Sequence changes in a minibinder against a DUF4304 protein

The target was a DUF4304 domain-containing protein from Mycobacteriaceae.

Target sequence: MQEFLTKVRRIVEPLLSELGFQVDEFDADVDDWGRTGAVVYFRSVDCKIQNYDSSREGSINCMIAPLHALNVFGPHDQSGMWQYLPRFGLRQGVPLDAVRETALPDFPTTDQFLESVRGRIERYFPIAHAGILQMRGAEYWHPRP

Starting binder sequence: MTQKELIEKIVKAFGFSDFEDMLSALPLDAQEFLEELYESPPSEEDASPEFKEAVKKAFKLKKATGSAVLAVQYFKDLIYAQ

Structure prediction before any mutation:
Amino acid sequence: MQEFLTKVRRIVEPLLSELGFQVDEFDADVDDWGRTGAVVYFRSVDCKIQNYDSSREGSINCMIAPLHALNVFGPHDQSGMWQYLPRFGLRQGVPLDAVRETALPDFPTTDQFLESVRGRIERYFPIAHAGILQMRGAEYWHPRP
Amino acid sequence: MTQKELIEKIVKAFGFSDFEDMLSALPLDAQEFLEELYESPPSEEDASPEFKEAVKKAFKLKKATGSAVLAVQYFKDLIYAQ
């Protein structure tokens, strides 16, 4: 039924549990603009993480948000509260070349995508966690001179 | 290459069939950003060096992360920082 959920719980959840997260909610049958998507939402004491599979995007990914954000499938979020973790690293001056993980093969398996997501969480969560607690709105990304 | 030509190159390089296909896969703020750039009056001038560099960085991020959405968001961040 929920192969994605099972794999998220095996590959990604152990790291998230170490970081203080627990599963909050999941949806295996997201309507991703006429295609099936899936998402697992995790919650800690002060923020949220989602891990999603989007057929429309063609990838499996993860996003972080403030605790007050609604659980919304990341590609559909219009609030700006859900953000990709490496974006915080790039804002802090992490070189683009350092954003590289192990390159994904053409047509990655679900496991390969989730292992890449796990690596991004491990690397970027400290910066993204600090950033999401400071983010108040779009001006965080584009401050006025 | 012009700005419109570079955006069309992004569309193809990121695996979309056309511009509208790419827009439908993006959050609203990224859609609005790209529509503004794409709908500019026709220009036969080459895109600025800064714009070309931002496109190059977006390609690198797409390759590194597999995410077209993150790559477009970063492209927007670079353009707005100029």

Every structure and binding outcome described here came from computation, not from experimental measurement.

1. The first mutant changed L to F at binder position 61, and predicted binding was reduced relative to the starting design, which remained the parent. In helix 4, the leucine had rested against target L90, L96 and V99. Phenylalanine kept these partners and reached target P86, but the binder lost a salt bridge to target R56 and a hydrogen bond to target Q78. The larger ring may have fitted this hydrophobic patch only at a cost elsewhere.

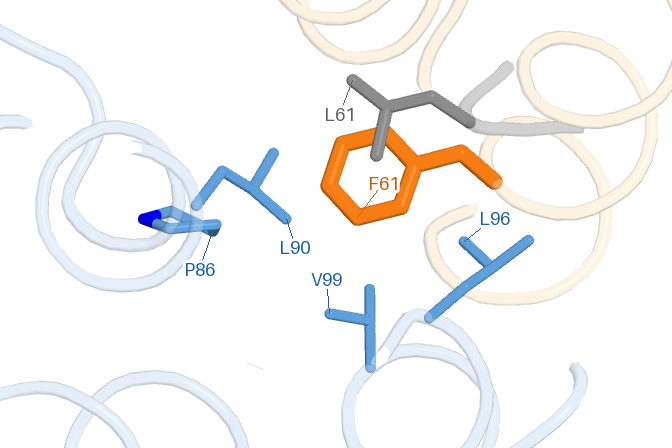
L to F at position 61, with the old side chain in gray, the new one in orange, and target P86, L90, L96 and V99 in blue. Each close-up shows one of several predicted models, with close polar atoms joined by dashes; some don't hold up in repeat predictions, and the text doesn't count them.

2. With V to M at position 69, in helix 5, predicted binding was essentially unchanged. Valine had touched target Y84, and the longer, flexible methionine reached target E57 as well. Binder L28 meanwhile traded its backbone hydrogen bond to target Q78 for a packing contact. Gains and losses appeared to balance, and the parent kept its valine.

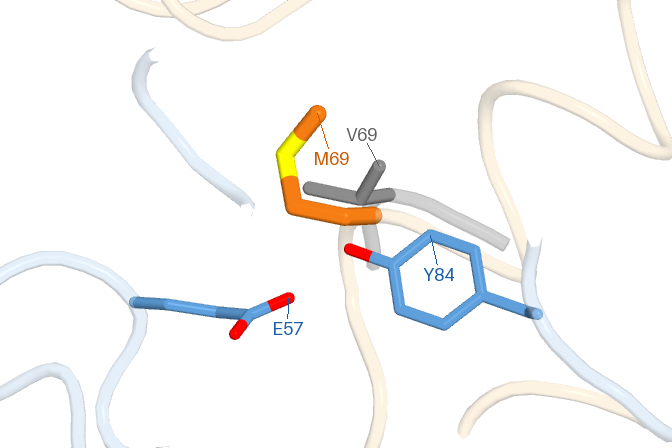
V to M at position 69, beside target E57 and Y84.

3. Changing A to Q at position 64, in helix 4, was predicted to strengthen binding greatly. Alanine had contacted only target R100. Glutamine kept that contact, added target D97 and hydrogen-bonded to the backbone of target L96 and V99, while its own backbone bonded to that of target E101. Its amide probably supplied polar anchoring that a methyl group could not. The binder also shifted, bringing its P27 and L28 against target P75, and L28 against target W33. This mutant became the parent.

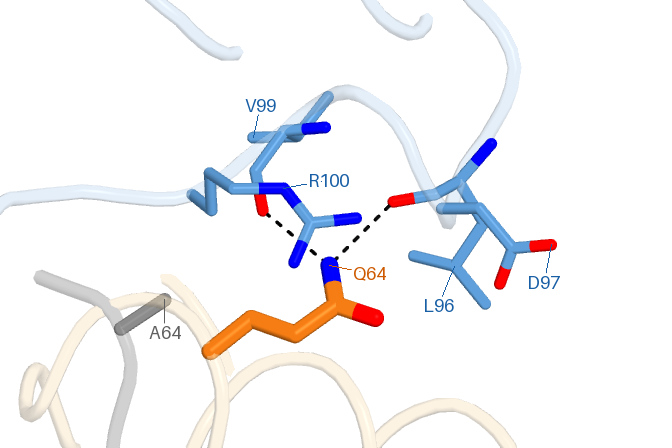
A to Q at position 64, with target L96, D97, V99 and R100.

4. The mutant with Q to L at position 31, in helix 3, was expected to be a much weaker binder. Glutamine had only grazed target W33, yet with leucine the binder could not be placed reliably on the target. So faint a contact did not explain so large an effect. The parent was retained.

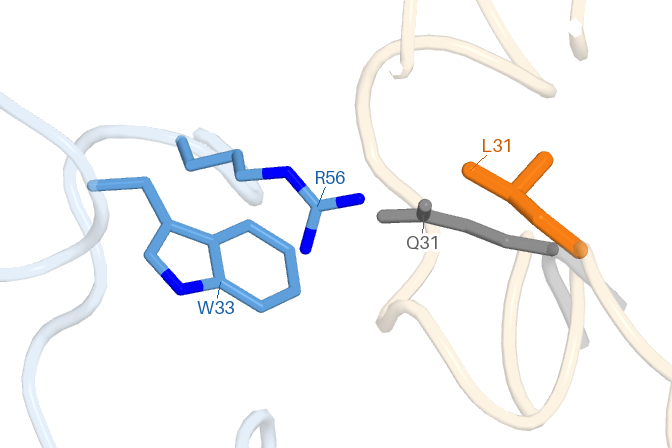
Q to L at position 31, with target W33 and R56.

5. Two changes came together, S to H at position 24 and D to L at position 77, and predicted binding was sharply reduced. Binder S24, in helix 2, had made marginal contact with target R56. Binder D77, in helix 5, had formed a salt bridge with target R87 and a hydrogen bond to target H142, neither of which a leucine side chain can make. That loss was a plausible cause, but the mutant gave no dependable model of the complex and neither change was tested alone. Both were dropped.

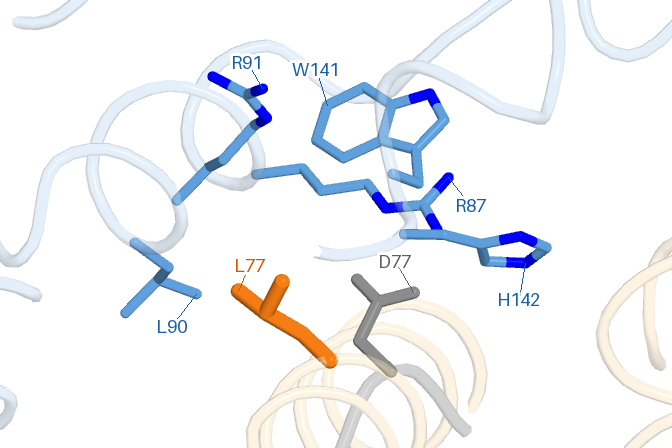
D to L at position 77, with target R87, L90, R91, W141 and H142.

6. L to R at position 70 was predicted to weaken binding severely and was not kept. This helix 5 leucine had lain against target P86, whereas the mutant's placement on the target was uncertain. A long, positively charged side chain may have been ill suited to a nonpolar contact next to target R87, which is also positive.

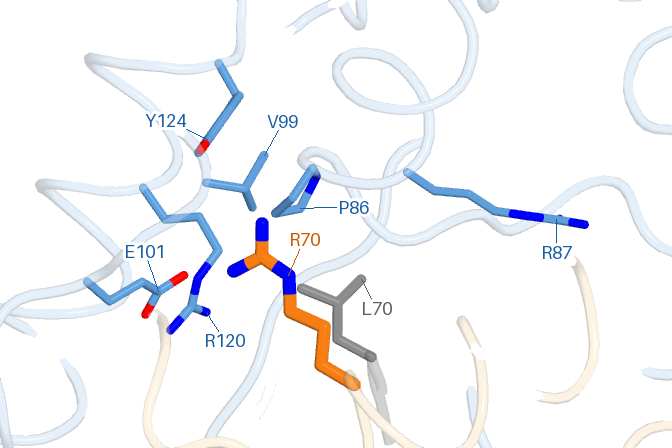
L to R at position 70, with the mutant laid onto the parent's pose near target P86, R87, V99, E101, R120 and Y124.

7. Predicted binding was reduced by V to I at position 69, so valine stayed. In this parent it contacted target E57 and Y84, while isoleucine contacted target P75 and Y84 as the binder moved. Methionine had been tolerated here in the earlier parent, so size alone seemed an unlikely cause. Extra bulk on a stiff, branched side chain may have been harder to accommodate.

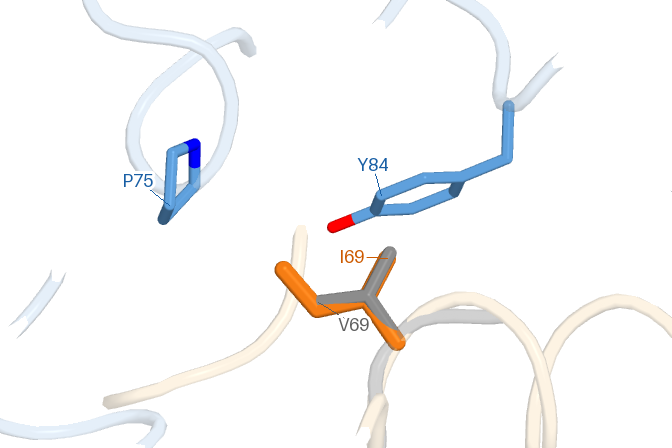
V to I at position 69, with the parent laid onto the mutant's pose beside target P75 and Y84.

8. The change of D to E at position 77 gave what was expected to be a far weaker binder. Glutamate preserved the salt bridge with target R87 but lost the hydrogen bond to target H142, and the binder settled in a different position. Because the two acids differ by a single methylene group, the result suggested that reach mattered here as well as charge. Aspartate was retained.

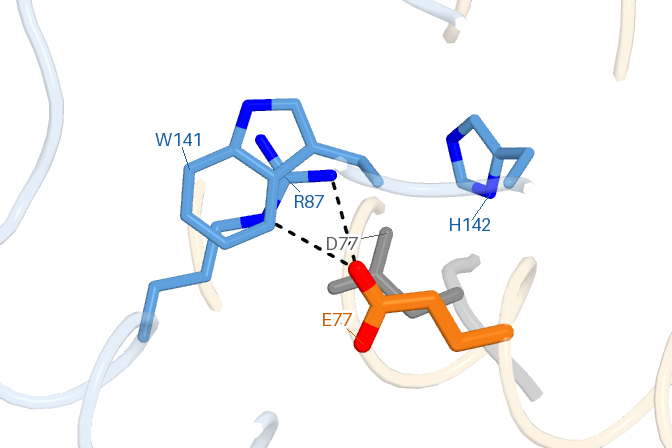
D to E at position 77, with target R87, W141 and H142.

9. Combining Q to S at position 73 with D to E at position 77 greatly reduced predicted binding. In helix 5, serine replaced the glutamine's packing against target R87 with a hydrogen bond to it. Glutamate again paired with target R87 without bonding to target H142. The glutamate alone had already been very costly, so the serine evidently failed to rescue it, and its own effect remained unknown. Neither change went forward.

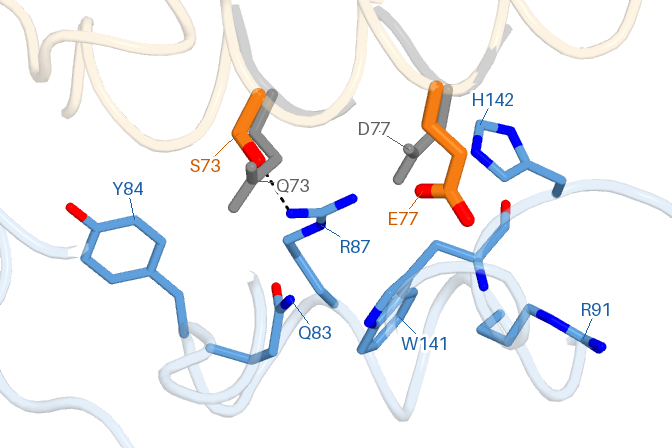
Q to S at position 73 and D to E at position 77, with target Q83, Y84, R87, R91, W141 and H142.

10. Y to W at position 74, in helix 5, was predicted to weaken binding greatly. Both rings lay against target L90 and L96, so the immediate partners did not account for the difference. The binder did shift, exchanging contacts at target W33 and P75 for others at target R56 and G80. Perhaps the larger indole could not occupy the tyrosine's place without displacing the binder. The parent stayed as it was.

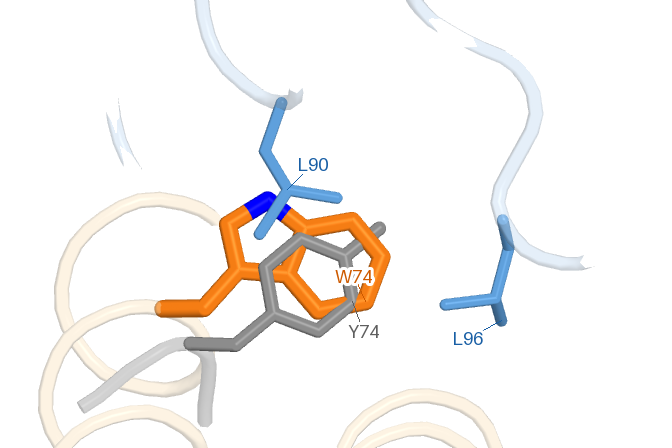
Y to W at position 74, beside target L90 and L96.

11. A mutant carrying L to Q at position 26 was expected to be a weaker binder and was set aside. This loop leucine had no consistent partner on the target. Glutamine touched target W33, while the neighboring binder residues P27 and L28 lost their contacts with target P75. The new contact brought no net benefit, and the rearrangement offered no clear reason for the decline.

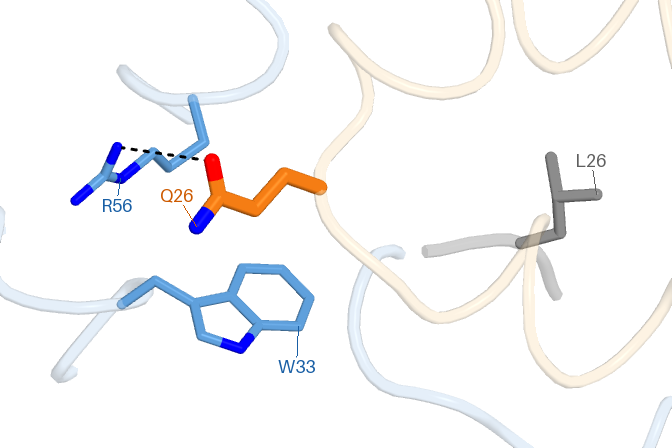
L to Q at position 26, with the parent laid onto the mutant's pose near target W33 and R56.

12. After Q to W at position 73, predicted binding was about the same. Glutamine had leaned on target R87 alone, whereas tryptophan spread across target M63, Q83, Y84 and R87. Binder L28 also moved from target W33 and P75 to target Q78. There appeared to be room for a large ring, but covering more surface gave no clear advantage, and glutamine was kept.

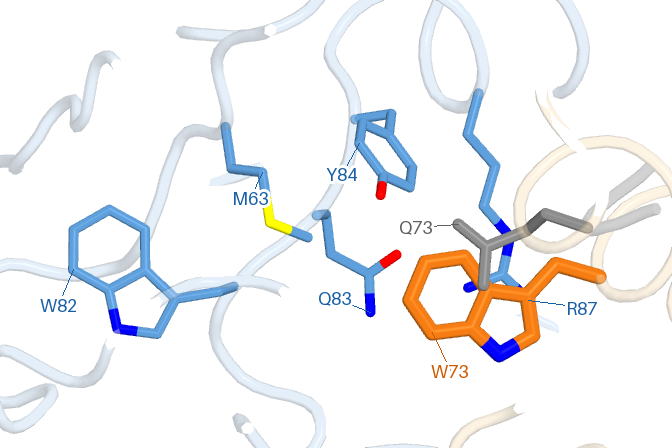
Q to W at position 73, with target M63, W82, Q83, Y84 and R87.

13. Together, D to E at position 21 and F to K at position 33 improved predicted binding. Neither original residue had engaged the target consistently in the parent. The glutamate, in helix 2, just brushed target R56, and the lysine, in helix 3, lay against target H142. Binder P27, L28 and D29 gained contacts with target G80, Q78 and A138 respectively, as those with target W33 and P75 were lost. Long polar side chains may have suited these positions, although the benefit could not be assigned to either change. This mutant became the parent.

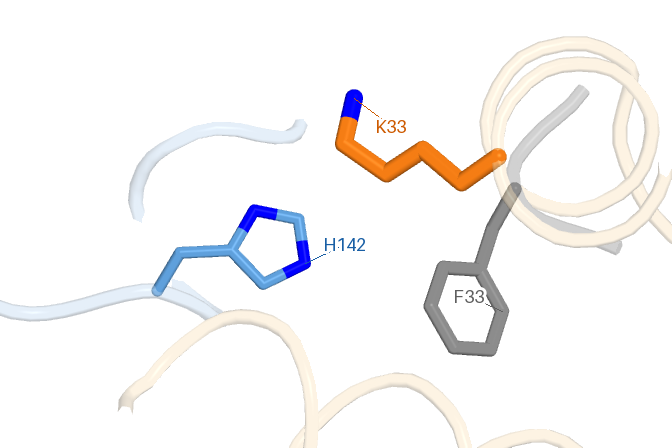
F to K at position 33, with the parent laid onto the mutant's pose beside target H142.

14. Pairing Q to E at position 73 with Y to Q at position 80, both in helix 5, was predicted to weaken binding sharply. Glutamate added a salt bridge to target R87, and glutamine added a hydrogen bond to target H142, against which the tyrosine had rested. However, binder P27, L28 and D29 lost the contacts gained in the previous step. Those losses, the missing aromatic ring or the cost of taking polar groups out of water might have outweighed the new bonds. The changes were not separated, and both were dropped.

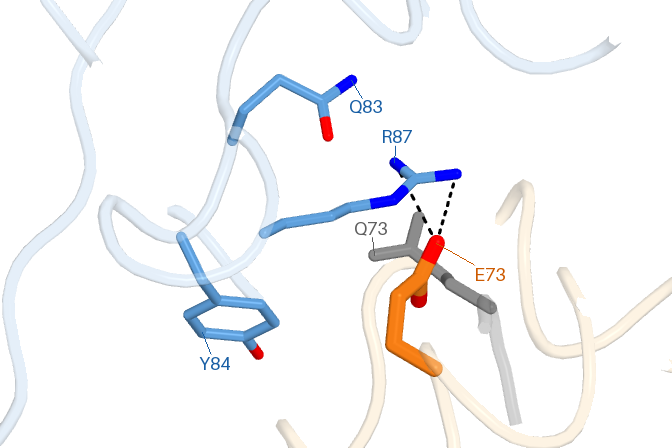
Q to E at position 73, with target Q83, Y84 and R87.

15. With Q to A at position 64, predicted binding was greatly reduced. Alanine still touched target R100, but the hydrogen bonds to the backbone of target L96, V99 and E101 disappeared, and binder T65 came away from target V99 and E101. This reversal of the third mutant supported the view that glutamine anchored this part of helix 4, and it stayed in the parent.

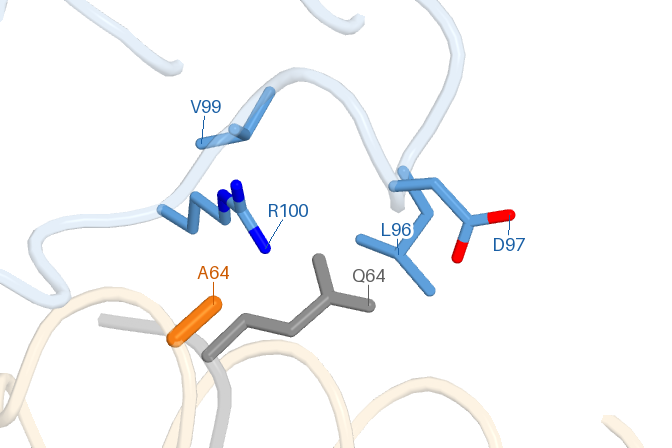
Q to A at position 64, with target L96, D97, V99 and R100.

16. The mutant with S to N at position 67 was expected to be a stronger binder. Serine, in the loop between helices 4 and 5, had made no lasting contact with the target in this parent. Asparagine reached target Y84, which binder V69 and L70 also touched. Its larger side chain probably extended the packing around that ring, and the change was kept.

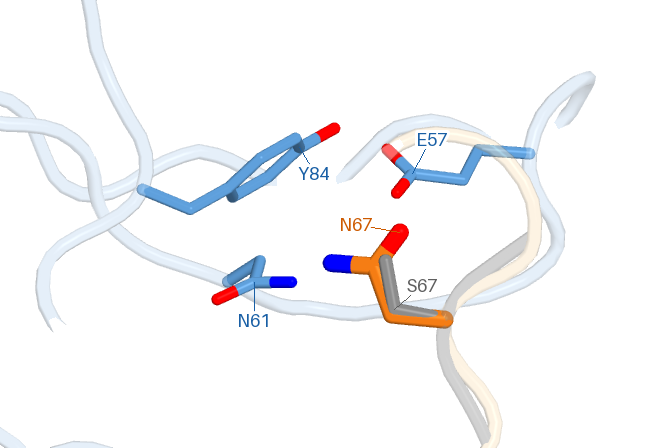
S to N at position 67, with target E57, N61 and Y84.

That mutant ranked highest overall and was predicted to bind far more strongly than the starting design, with a confidently modelled interface. It carried D to E at position 21, F to K at position 33, A to Q at position 64 and S to N at position 67.

Final binder sequence: MTQKELIEKIVKAFGFSDFEEMLSALPLDAQEKLEELYESPPSEEDASPEFKEAVKKAFKLKKQTGNAVLAVQYFKDLIYAQ

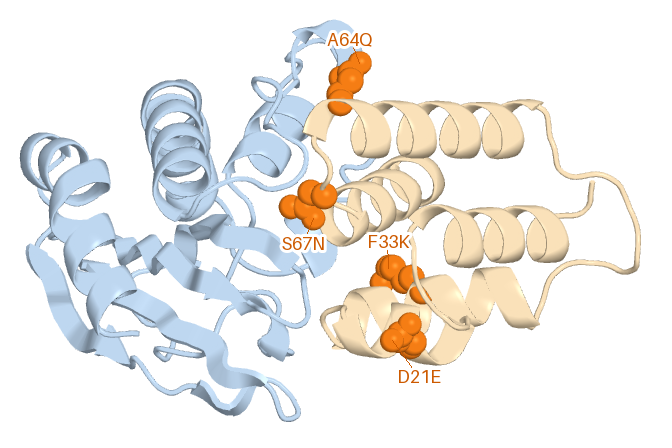
The whole final complex, with the target in pale blue, the binder in pale orange and the side chains that differ from the start as orange spheres.

Against this target, the predictions most clearly favored glutamine at binder position 64, where it could hydrogen-bond to the backbone of target L96 and V99. Nearby, they favored leucine at 61 and tyrosine at 74 against target L90 and L96. Around target Y84, the preferred binder residues were asparagine at 67 and nonpolar side chains at 69 and 70: valine or methionine at the first, and leucine at the second.

Target R87 was best served by the short acid aspartate at binder position 77, with either glutamine or tryptophan tolerated at 73. The top design also placed binder Y80 and K33 against target H142 and the backbone of binder L28 against that of target Q78, although K33 was only tested together with E21.

The predictions argued against larger rings at binder positions 61 and 74, isoleucine at 69, arginine at 70 and a longer acid at 77. They also disfavored glutamine at 26 and leucine at 31, where the original residues had little target contact, and the pairing of glutamate at 73 with glutamine at 80, despite its added polar bonds.